Side-chain swaps in a nanobody against the toxin YoeB

An arginine projects from a strand near the N-terminus of YoeB, a toxin from the Microgenomates group, and all three complementarity-determining regions (CDRs) of the starting nanobody (VHH) meet around it. Arginine offers a partner both a positive charge to pair with and a long side chain to lie against.

The target sequence is: MITLVRSQRFENERKKFVKNSPQRAENLIKSLQRFVGNPRHPGLHIEKLQGSKIWTIRIDLGNRIFFLWINQTTALLIDIGQHDKYRQY

The starting nanobody is: DVQLVESGGGLVQPGGSLRLSCAASGRTSDIFAMGWFRQAPGKEREFIGAIDVDLGILYYAVSEKGRFTISRDNSKNTLYLQMNSLRPEDTAVYYCAAMRESITANIERHYDYWGQGTLVTVSS

Here is the predicted structure of the unmutated complex.
Amino acid sequence: MITLVRSQRFENERKKFVKNSPQRAENLIKSLQRFVGNPRHPGLHIEKLQGSKIWTIRIDLGNRIFFLWINQTTALLIDIGQHDKYRQY
Amino acid sequence: DVQLVESGGGLVQPGGSLRLSCAASGRTSDIFAMGWFRQAPGKEREFIGAIDVDLGILYYAVSEKGRFTISRDNSKNTLYLQMNSLRPEDTAVYYCAAMRESITANIERHYDYWGQGTLVTVSS
């Protein structure tokens, strides 16, 4: 079981991401629930960004969750947004 | 602050089912997550599972093997624990708990509010 800690930046971006989009809200929750239950699930498309401690989880084709491992079982959610946001990391 | 009251405990036969409820009242907008713990006689308090209030993300202790289901009625601030295929070793006092901050949900000391507990006895 993976536990999640949500940063203030993640919370702010999540609210913007799901605003007026029930589909985005549903997809986000589905991805996080899958990650908590099985972080090795191939559908998550988990990637580590080159030269960084930051990892991504796929929400959908264009959107990602950005996170850091605090330890082997705890993930700090730091950002959410489009795929090309990785350039800021 | 926040008050938590468990209900639904009692005597049940092995193989039976029971649904526990936890009613939250007071400043419930401060709650980040709610969870269930249990303590059998002579044992340490054990995490069962928890739910993130805003996102509905569920956390389960690995040992539960899918027999227990956590759910929450958002409109009533009520947390549920559905227990199926009950065994004598499930006999314990079951506690509802809530935390205010987004921190590790399976750690007992992270929970700020606790109910009084409800006794579940599994015996023929």
């Amino acid at each position: 079981m993976i536990t999640l800690v949500r940063s203030q930046r993640f919370e702010n971006e999540r609210k913007k991401f799901v605003k007026n989009s029930p589909q985005r809200a549903e997809n986000l929750i589905k991805s996080l629930q899958r990650f908590v239950g099985n972080p090795r699930h191939p559908g998550l498309h988990i990637e580590k960004l080159q030269g960084s401690k930051i990892w991504t989880i796929r929400i959908d084709l264009g959107n990602r969750i950005f996170f850091l491992w605090i330890n082997q079982t705890t993930a700090l959610l730091i950002d959410i947004g489009q795929h090309d946001k990785y350039r800021q990391y | 602050d926040v008050q938590l009251v468990e209900s639904g405990g009692g005597l049940v036969q092995p193989g039976g089912s029971l649904r526990l409820s936890c009613a939250a009242s007071g400043r419930t907008s401060d709650i980040f997550a709610m969870g269930w713990f249990r303590q059998a006689p002579g044992k340490e308090r054990e995490f069962i599972g928890a739910i993130d209030v805003d996102l509905g993300i569920l956390y389960y202790a690995v040992s539960e093997k899918g027999r227990f289901t956590i759910s929450r009625d958002n409109s009533k601030n009520t947390l549920y624990l559905q227990m199926n295929s009950l065994r004598p070793e499930d006999t314990a006092v079951y506690y509802c708990a809530a935390m205010r901050e987004s921190i590790t949900a399976n750690i007992e000391r992270h929970y700020d509010y606790w109910g009084q507990g409800t006794l579940v006895t599994v015996s023929s």

Residues are numbered sequentially along each chain, not by an antibody scheme. All structures and outcomes here are computed rather than measured, with each swap's effect inferred from how a structure prediction rates the interface.

Trial 1. Leu55Val shortens a CDR2 side chain that rests against the target's Arg6 and Arg14. Predicted affinity decreases sharply, and the starting design is kept. The variant has no reliable bound structure, so its contacts are unknown, but valine is one carbon shorter and may fail to reach the two arginines.

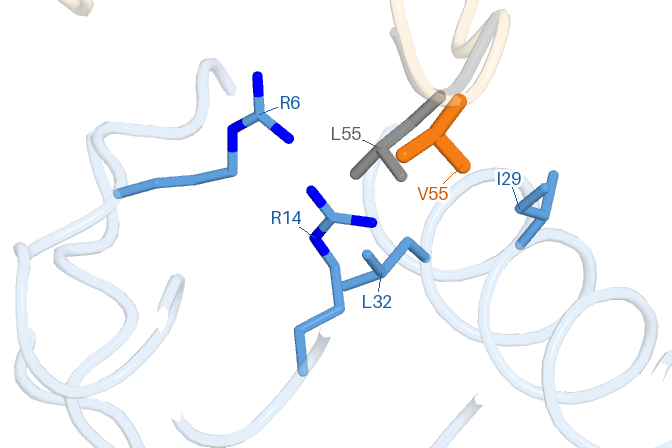
Leu55Val is laid onto the earlier design's pose near target Arg6, Arg14, Ile29 and Leu32, with the old side chain gray, the new one orange and target residues blue. Here and below, any dashes link polar atoms that lie close in one sampled model; a bond that most other predictions lack is treated as absent in the text.

Trial 2. Ala105Val enlarges a CDR3 residue that only grazes the target's Thr3. The variant is predicted to bind far better and becomes the best design so far. Valine makes the same marginal contact, so the contacts do not explain the gain. One possibility is that its branched side chain steadies the loop.

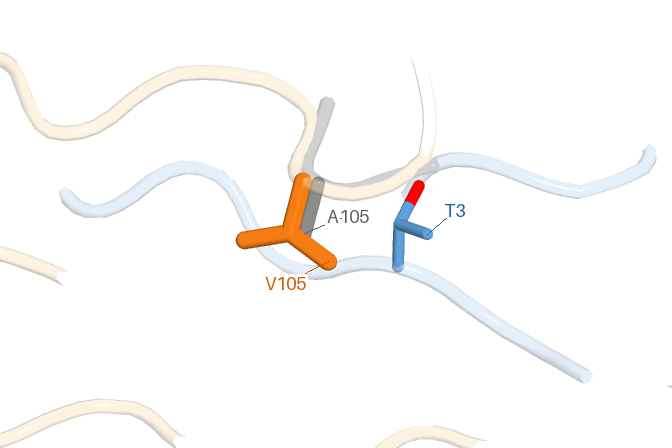
Ala105Val is shown beside target Thr3.

Trial 3. Leu55Ile replaces the CDR2 leucine lying against the target's Arg6 and Arg14 with its isomer. Predicted affinity decreases, and leucine stays. Isoleucine still touches both arginines, but it branches one carbon nearer the backbone, which probably makes the fit less snug.

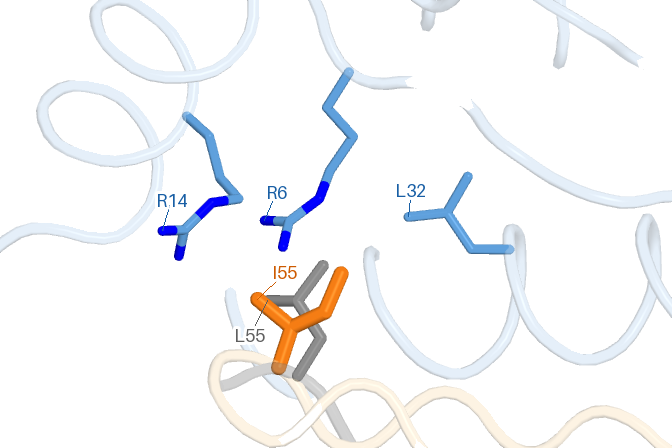
Leu55Ile is shown with target Arg6, Arg14 and Leu32.

Trial 4. Gly56Lys puts a long, positive side chain at a CDR2 position that just brushes the target's Gln33. This design is predicted to bind worse and is set aside. Lysine's contact with Gln33 is equally faint, so the cause may lie within the loop, where glycine allows backbone angles that other residues adopt with difficulty.

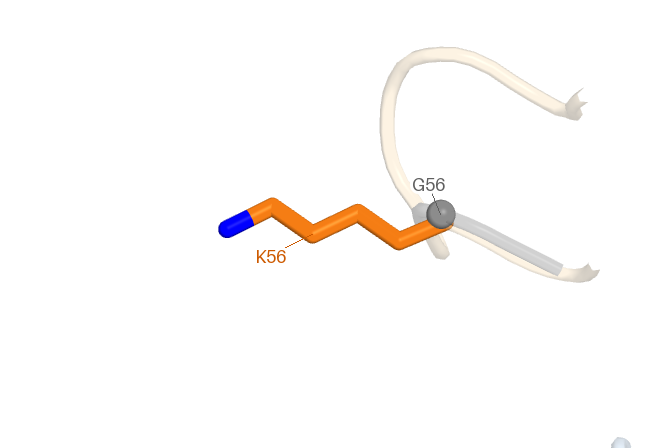
Gly56Lys is shown with no target residue near enough to be drawn.

Trial 5. Leu58Ile alters a CDR2 residue that is linked to the target's Gln33 by a backbone hydrogen bond. The result is a decrease in predicted affinity, so Leu58 is retained. The hydrogen bond survives, leaving the loss unexplained by contacts. A side chain can matter even where the visible interaction belongs to the backbone.

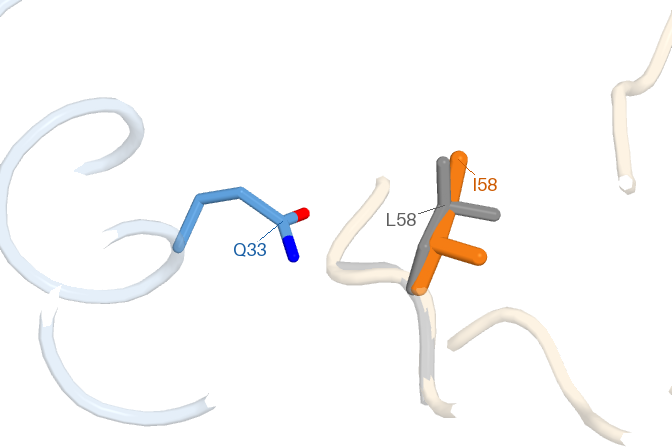
Leu58Ile is shown beside target Gln33.

Trial 6. Asp52Glu adds one carbon to the acidic CDR2 side chain that forms a salt bridge with the target's Arg6. Predicted affinity increases greatly, and the best design so far now carries both Glu52 and Val105. Glutamate keeps the bridge. In addition, the binder's Asp54 now forms salt bridges with the target's Arg6 and Arg14, and the binder's Ser102, already hydrogen-bonded to the Arg6 backbone, nestles against that residue. The extra reach probably lets the arginine and the loops settle into an arrangement that satisfies several partners at once.

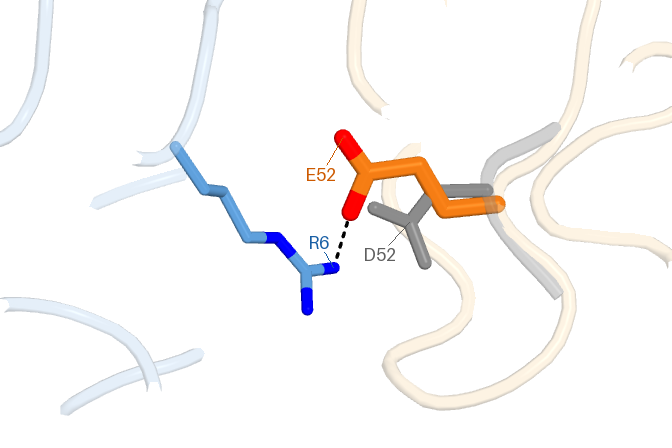
Asp52Glu is shown with target Arg6.

Trial 7. Leu55Ile is tried again, now alongside Glu52, in a design where the leucine touches the target's Ile29 as well as Arg6 and Arg14. The variant is predicted to bind far worse and is dropped. Isoleucine keeps only Ile29. The binder's Asp54 loses its bridge to Arg6, and its Ser102 loses both the hydrogen bond and the packing there, although its Asn106 gains contact with the target's Thr3. The swap may cost more than in trial 3 because there is now a larger network around Arg6 to disturb.

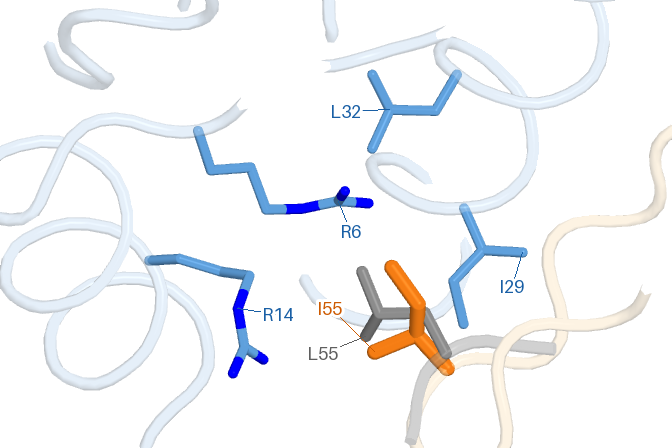
Leu55Ile is shown among target Arg6, Arg14, Ile29 and Leu32.

Trial 8. Ile57Glu introduces a negative charge where CDR2 presses against the target's helical residues Ile29, Leu32 and Gln33. Predicted affinity decreases steeply, so the swap is discarded. No dependable complex emerges. This patch is largely nonpolar, and a carboxylate buried there would probably shed its water without finding a compensating charge.

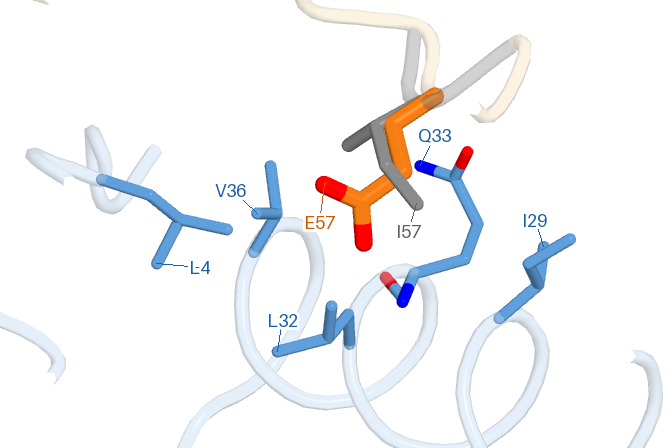
Ile57Glu is laid onto the earlier design's pose, with target Leu4, Ile29, Leu32, Gln33 and Val36.

Trial 9. Asp54Pro removes a CDR2 carboxylate that bridges the target's Arg6 and Arg14 but also lies near its negatively charged Glu11. The design is predicted to bind much worse, and aspartate stays. Proline makes no lasting contact with the target. The binder's Ser102 also lets go of Arg6, while its Asn106 picks up the target's Thr3. The bridges seem to be worth more than any relief from repulsion, though proline may also distort the loop.

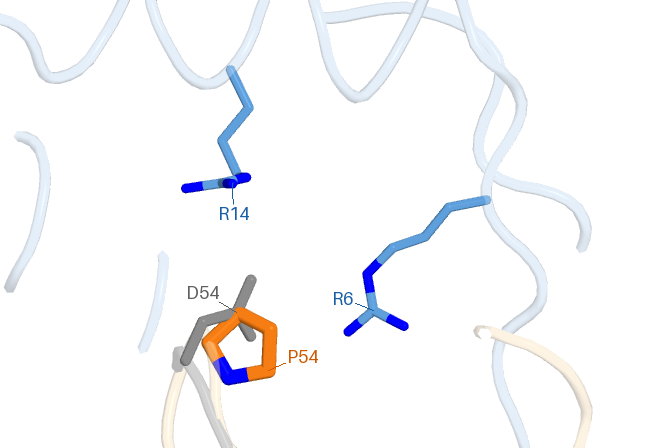
Asp54Pro is shown with target Arg6 and Arg14.

Trial 10. Ile57Pro places a compact ring at the CDR2 position that covers the target's Ile29, Leu32 and Gln33. A large decrease in predicted affinity follows, and isoleucine is kept. The nanobody cannot be placed on the target with any certainty. Proline is nonpolar, but it has less reach and restricts the backbone, and either could spoil the fit against the helix.

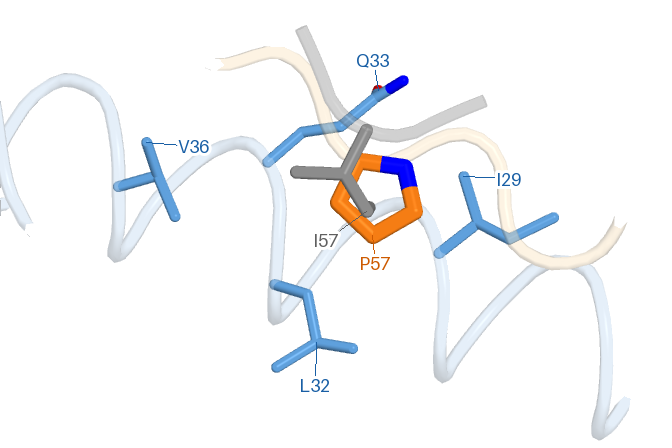
Ile57Pro is shown with target Ile29, Leu32, Gln33 and Val36.

Trial 11. Leu55Phe sets an aromatic ring where leucine meets the target's Arg6, Arg14 and Ile29. Predicted affinity decreases greatly, leaving the best design so far unchanged. Phenylalanine keeps Arg14 and Ile29 and reaches the target's Leu32, but gives up Arg6. The binder's Asp54 loses both salt bridges, along with its closeness to the target's Glu11, and the binder's Asn106 gains the target's Thr3. The bulkier ring probably pushes this part of CDR2 out of line with the arginines.

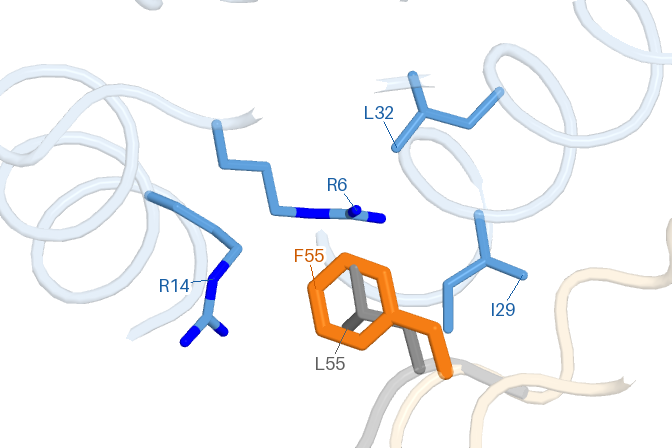
Leu55Phe is shown among target Arg6, Arg14, Ile29 and Leu32.

Trial 12. Phe32Val exchanges the CDR1 ring that lies against the target's Arg6 for a small branched side chain. This variant is predicted to bind far worse, so Phe32 remains. Valine has no consistent contact with the target, and the binder's Ser102 loses its hydrogen bond and packing with Arg6. Aromatic rings pair well with arginine, and this one may hold Arg6 in place for its other partners.

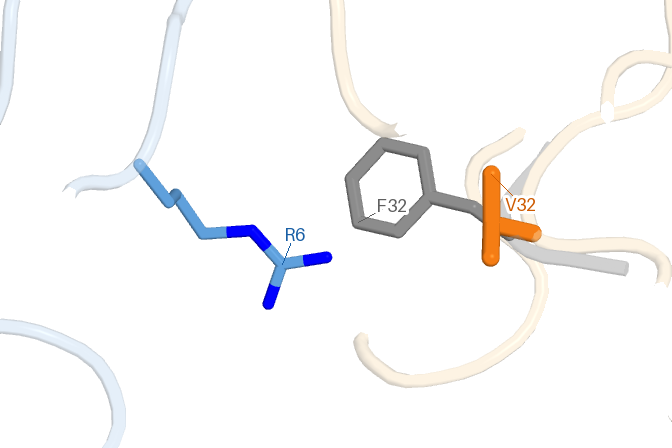
Phe32Val is shown beside target Arg6.

Trial 13. Tyr59Ile substitutes an aliphatic side chain for the CDR2 tyrosine that spans the target's Met1, Thr3 and Val36. Predicted affinity decreases sharply, and the swap is not kept. The prediction yields no trustworthy binding arrangement. Isoleucine lacks both the ring and the hydroxyl, and it may be unable to link the target's N-terminus to the neighbouring helix.

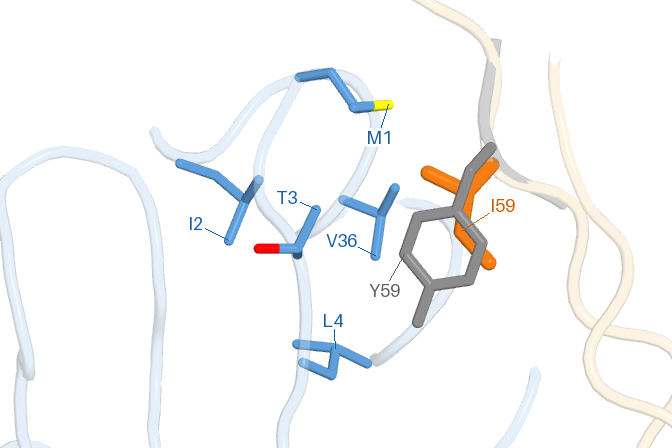
Tyr59Ile is laid onto the earlier design's pose, with target Met1, Ile2, Thr3, Leu4 and Val36.

Trial 14. Ile57Thr keeps the branching of the CDR2 residue that sits on the target's Ile29, Leu32 and Gln33, while making it smaller and more polar. The design is predicted to bind much worse, and Ile57 stays. As with glutamate and proline, no reliable complex appears. Together, these swaps suggest that the helix needs a side chain with both nonpolar character and sufficient reach.

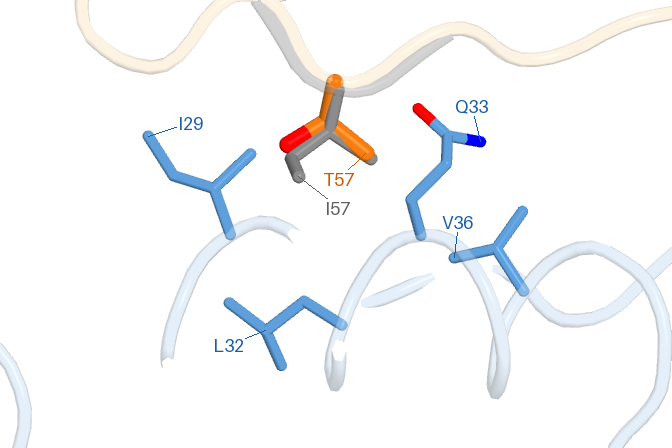
Ile57Thr is laid onto the earlier design's pose, with target Ile29, Leu32, Gln33 and Val36.

Trial 15. Thr104Pro changes a CDR3 residue that leans on the target's Thr3. Predicted affinity increases, and Pro104 joins Glu52 and Val105 in the best design so far. Proline keeps Thr3 and adds Val5 on the same target strand. Its nonpolar ring plausibly suits that valine, and its rigidity may favor a loop shape that already fits.

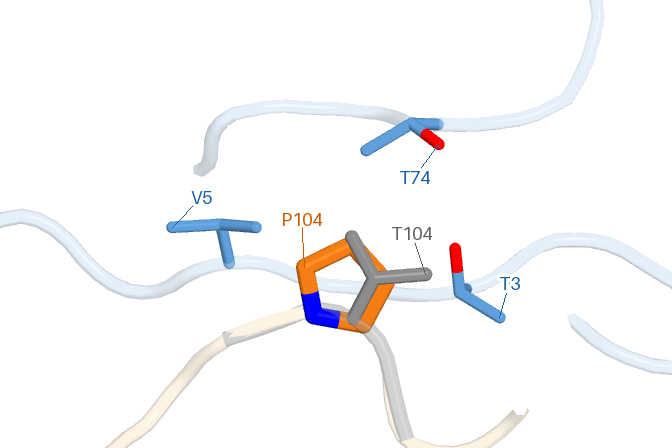
Thr104Pro is shown with target Thr3, Val5 and Thr74.

Trial 16. Tyr59Phe removes just the hydroxyl from the CDR2 ring that contacts the target's Met1, Thr3 and Val36. Predicted affinity decreases greatly, and tyrosine is retained. There is no convincing bound structure to inspect. A ring alone appears insufficient, so the missing hydroxyl may also have mattered in trial 13. Tyrosine's modelled contacts include no hydrogen bond to the target, however, so the hydroxyl's role is unclear.

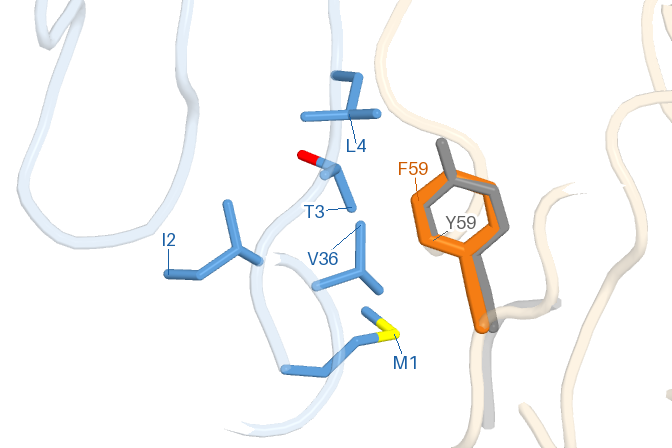
Tyr59Phe is shown with target Met1, Ile2, Thr3, Leu4 and Val36.

Trial 17. Tyr59Asp puts a short acidic side chain in place of the same tyrosine, against the target's Met1, Thr3 and Val36. The variant is predicted to bind far worse and is set aside. Its placement on the target is again uncertain. Aspartate probably leaves tyrosine's space unfilled while bringing charge to a mostly nonpolar surface.

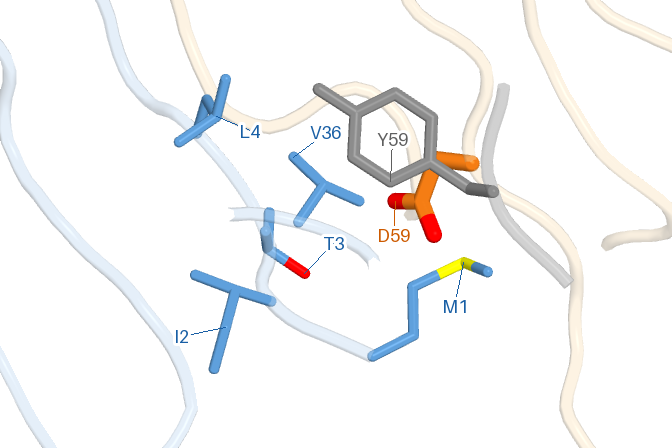
Tyr59Asp is shown with target Met1, Ile2, Thr3, Leu4 and Val36.

The best design overall is the one from trial 15, which carries Asp52Glu, Thr104Pro and Ala105Val. It is predicted to bind far better than the start, and its interface is modelled with confidence.

Its sequence is: DVQLVESGGGLVQPGGSLRLSCAASGRTSDIFAMGWFRQAPGKEREFIGAIEVDLGILYYAVSEKGRFTISRDNSKNTLYLQMNSLRPEDTAVYYCAAMRESIPVNIERHYDYWGQGTLVTVSS

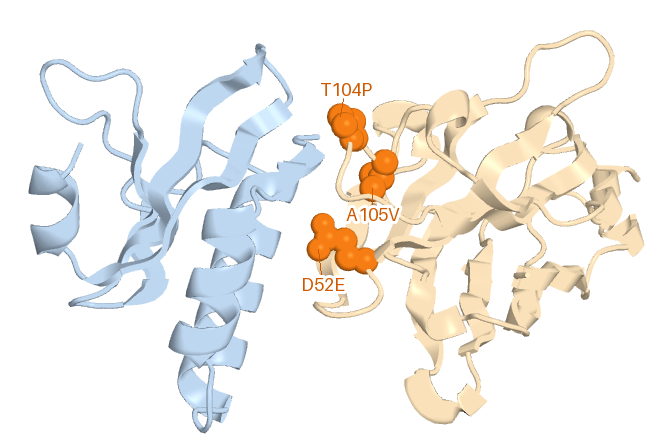
The whole final complex is shown with the target pale blue, the binder pale orange and the side chains that differ from the start as orange spheres.

The predictions favor a binder that surrounds the target's Arg6. On the nanobody, this means glutamate rather than aspartate at 52, an aspartate at 54 that also pairs with the target's Arg14, an aromatic ring at 32, and leucine at 55. The binder's Ser102 adds a hydrogen bond to the Arg6 backbone, though that position is not varied here.

Against the target helix that runs through Ile29 and Val36, the predictions favor nonpolar isoleucine at binder position 57, flanked by Gly56 and Leu58, with a complete tyrosine at 59 reaching across to the target's N-terminus. Beside the target's first strand, they favor compact nonpolar residues in CDR3, namely proline at 104 and valine at 105. The binder's Phe47, in the framework, and Asn106 both touch the target's Met1, but their preferences are untested.

The swaps to avoid, judged by predicted affinity, are those that reshape Leu55, shrink Phe32, trade Asp54 for proline, make position 57 smaller or more polar, or replace Tyr59, even with phenylalanine. Chemical similarity is a poor guide at this site, where one carbon, one branch point or one hydroxyl can change predicted affinity greatly.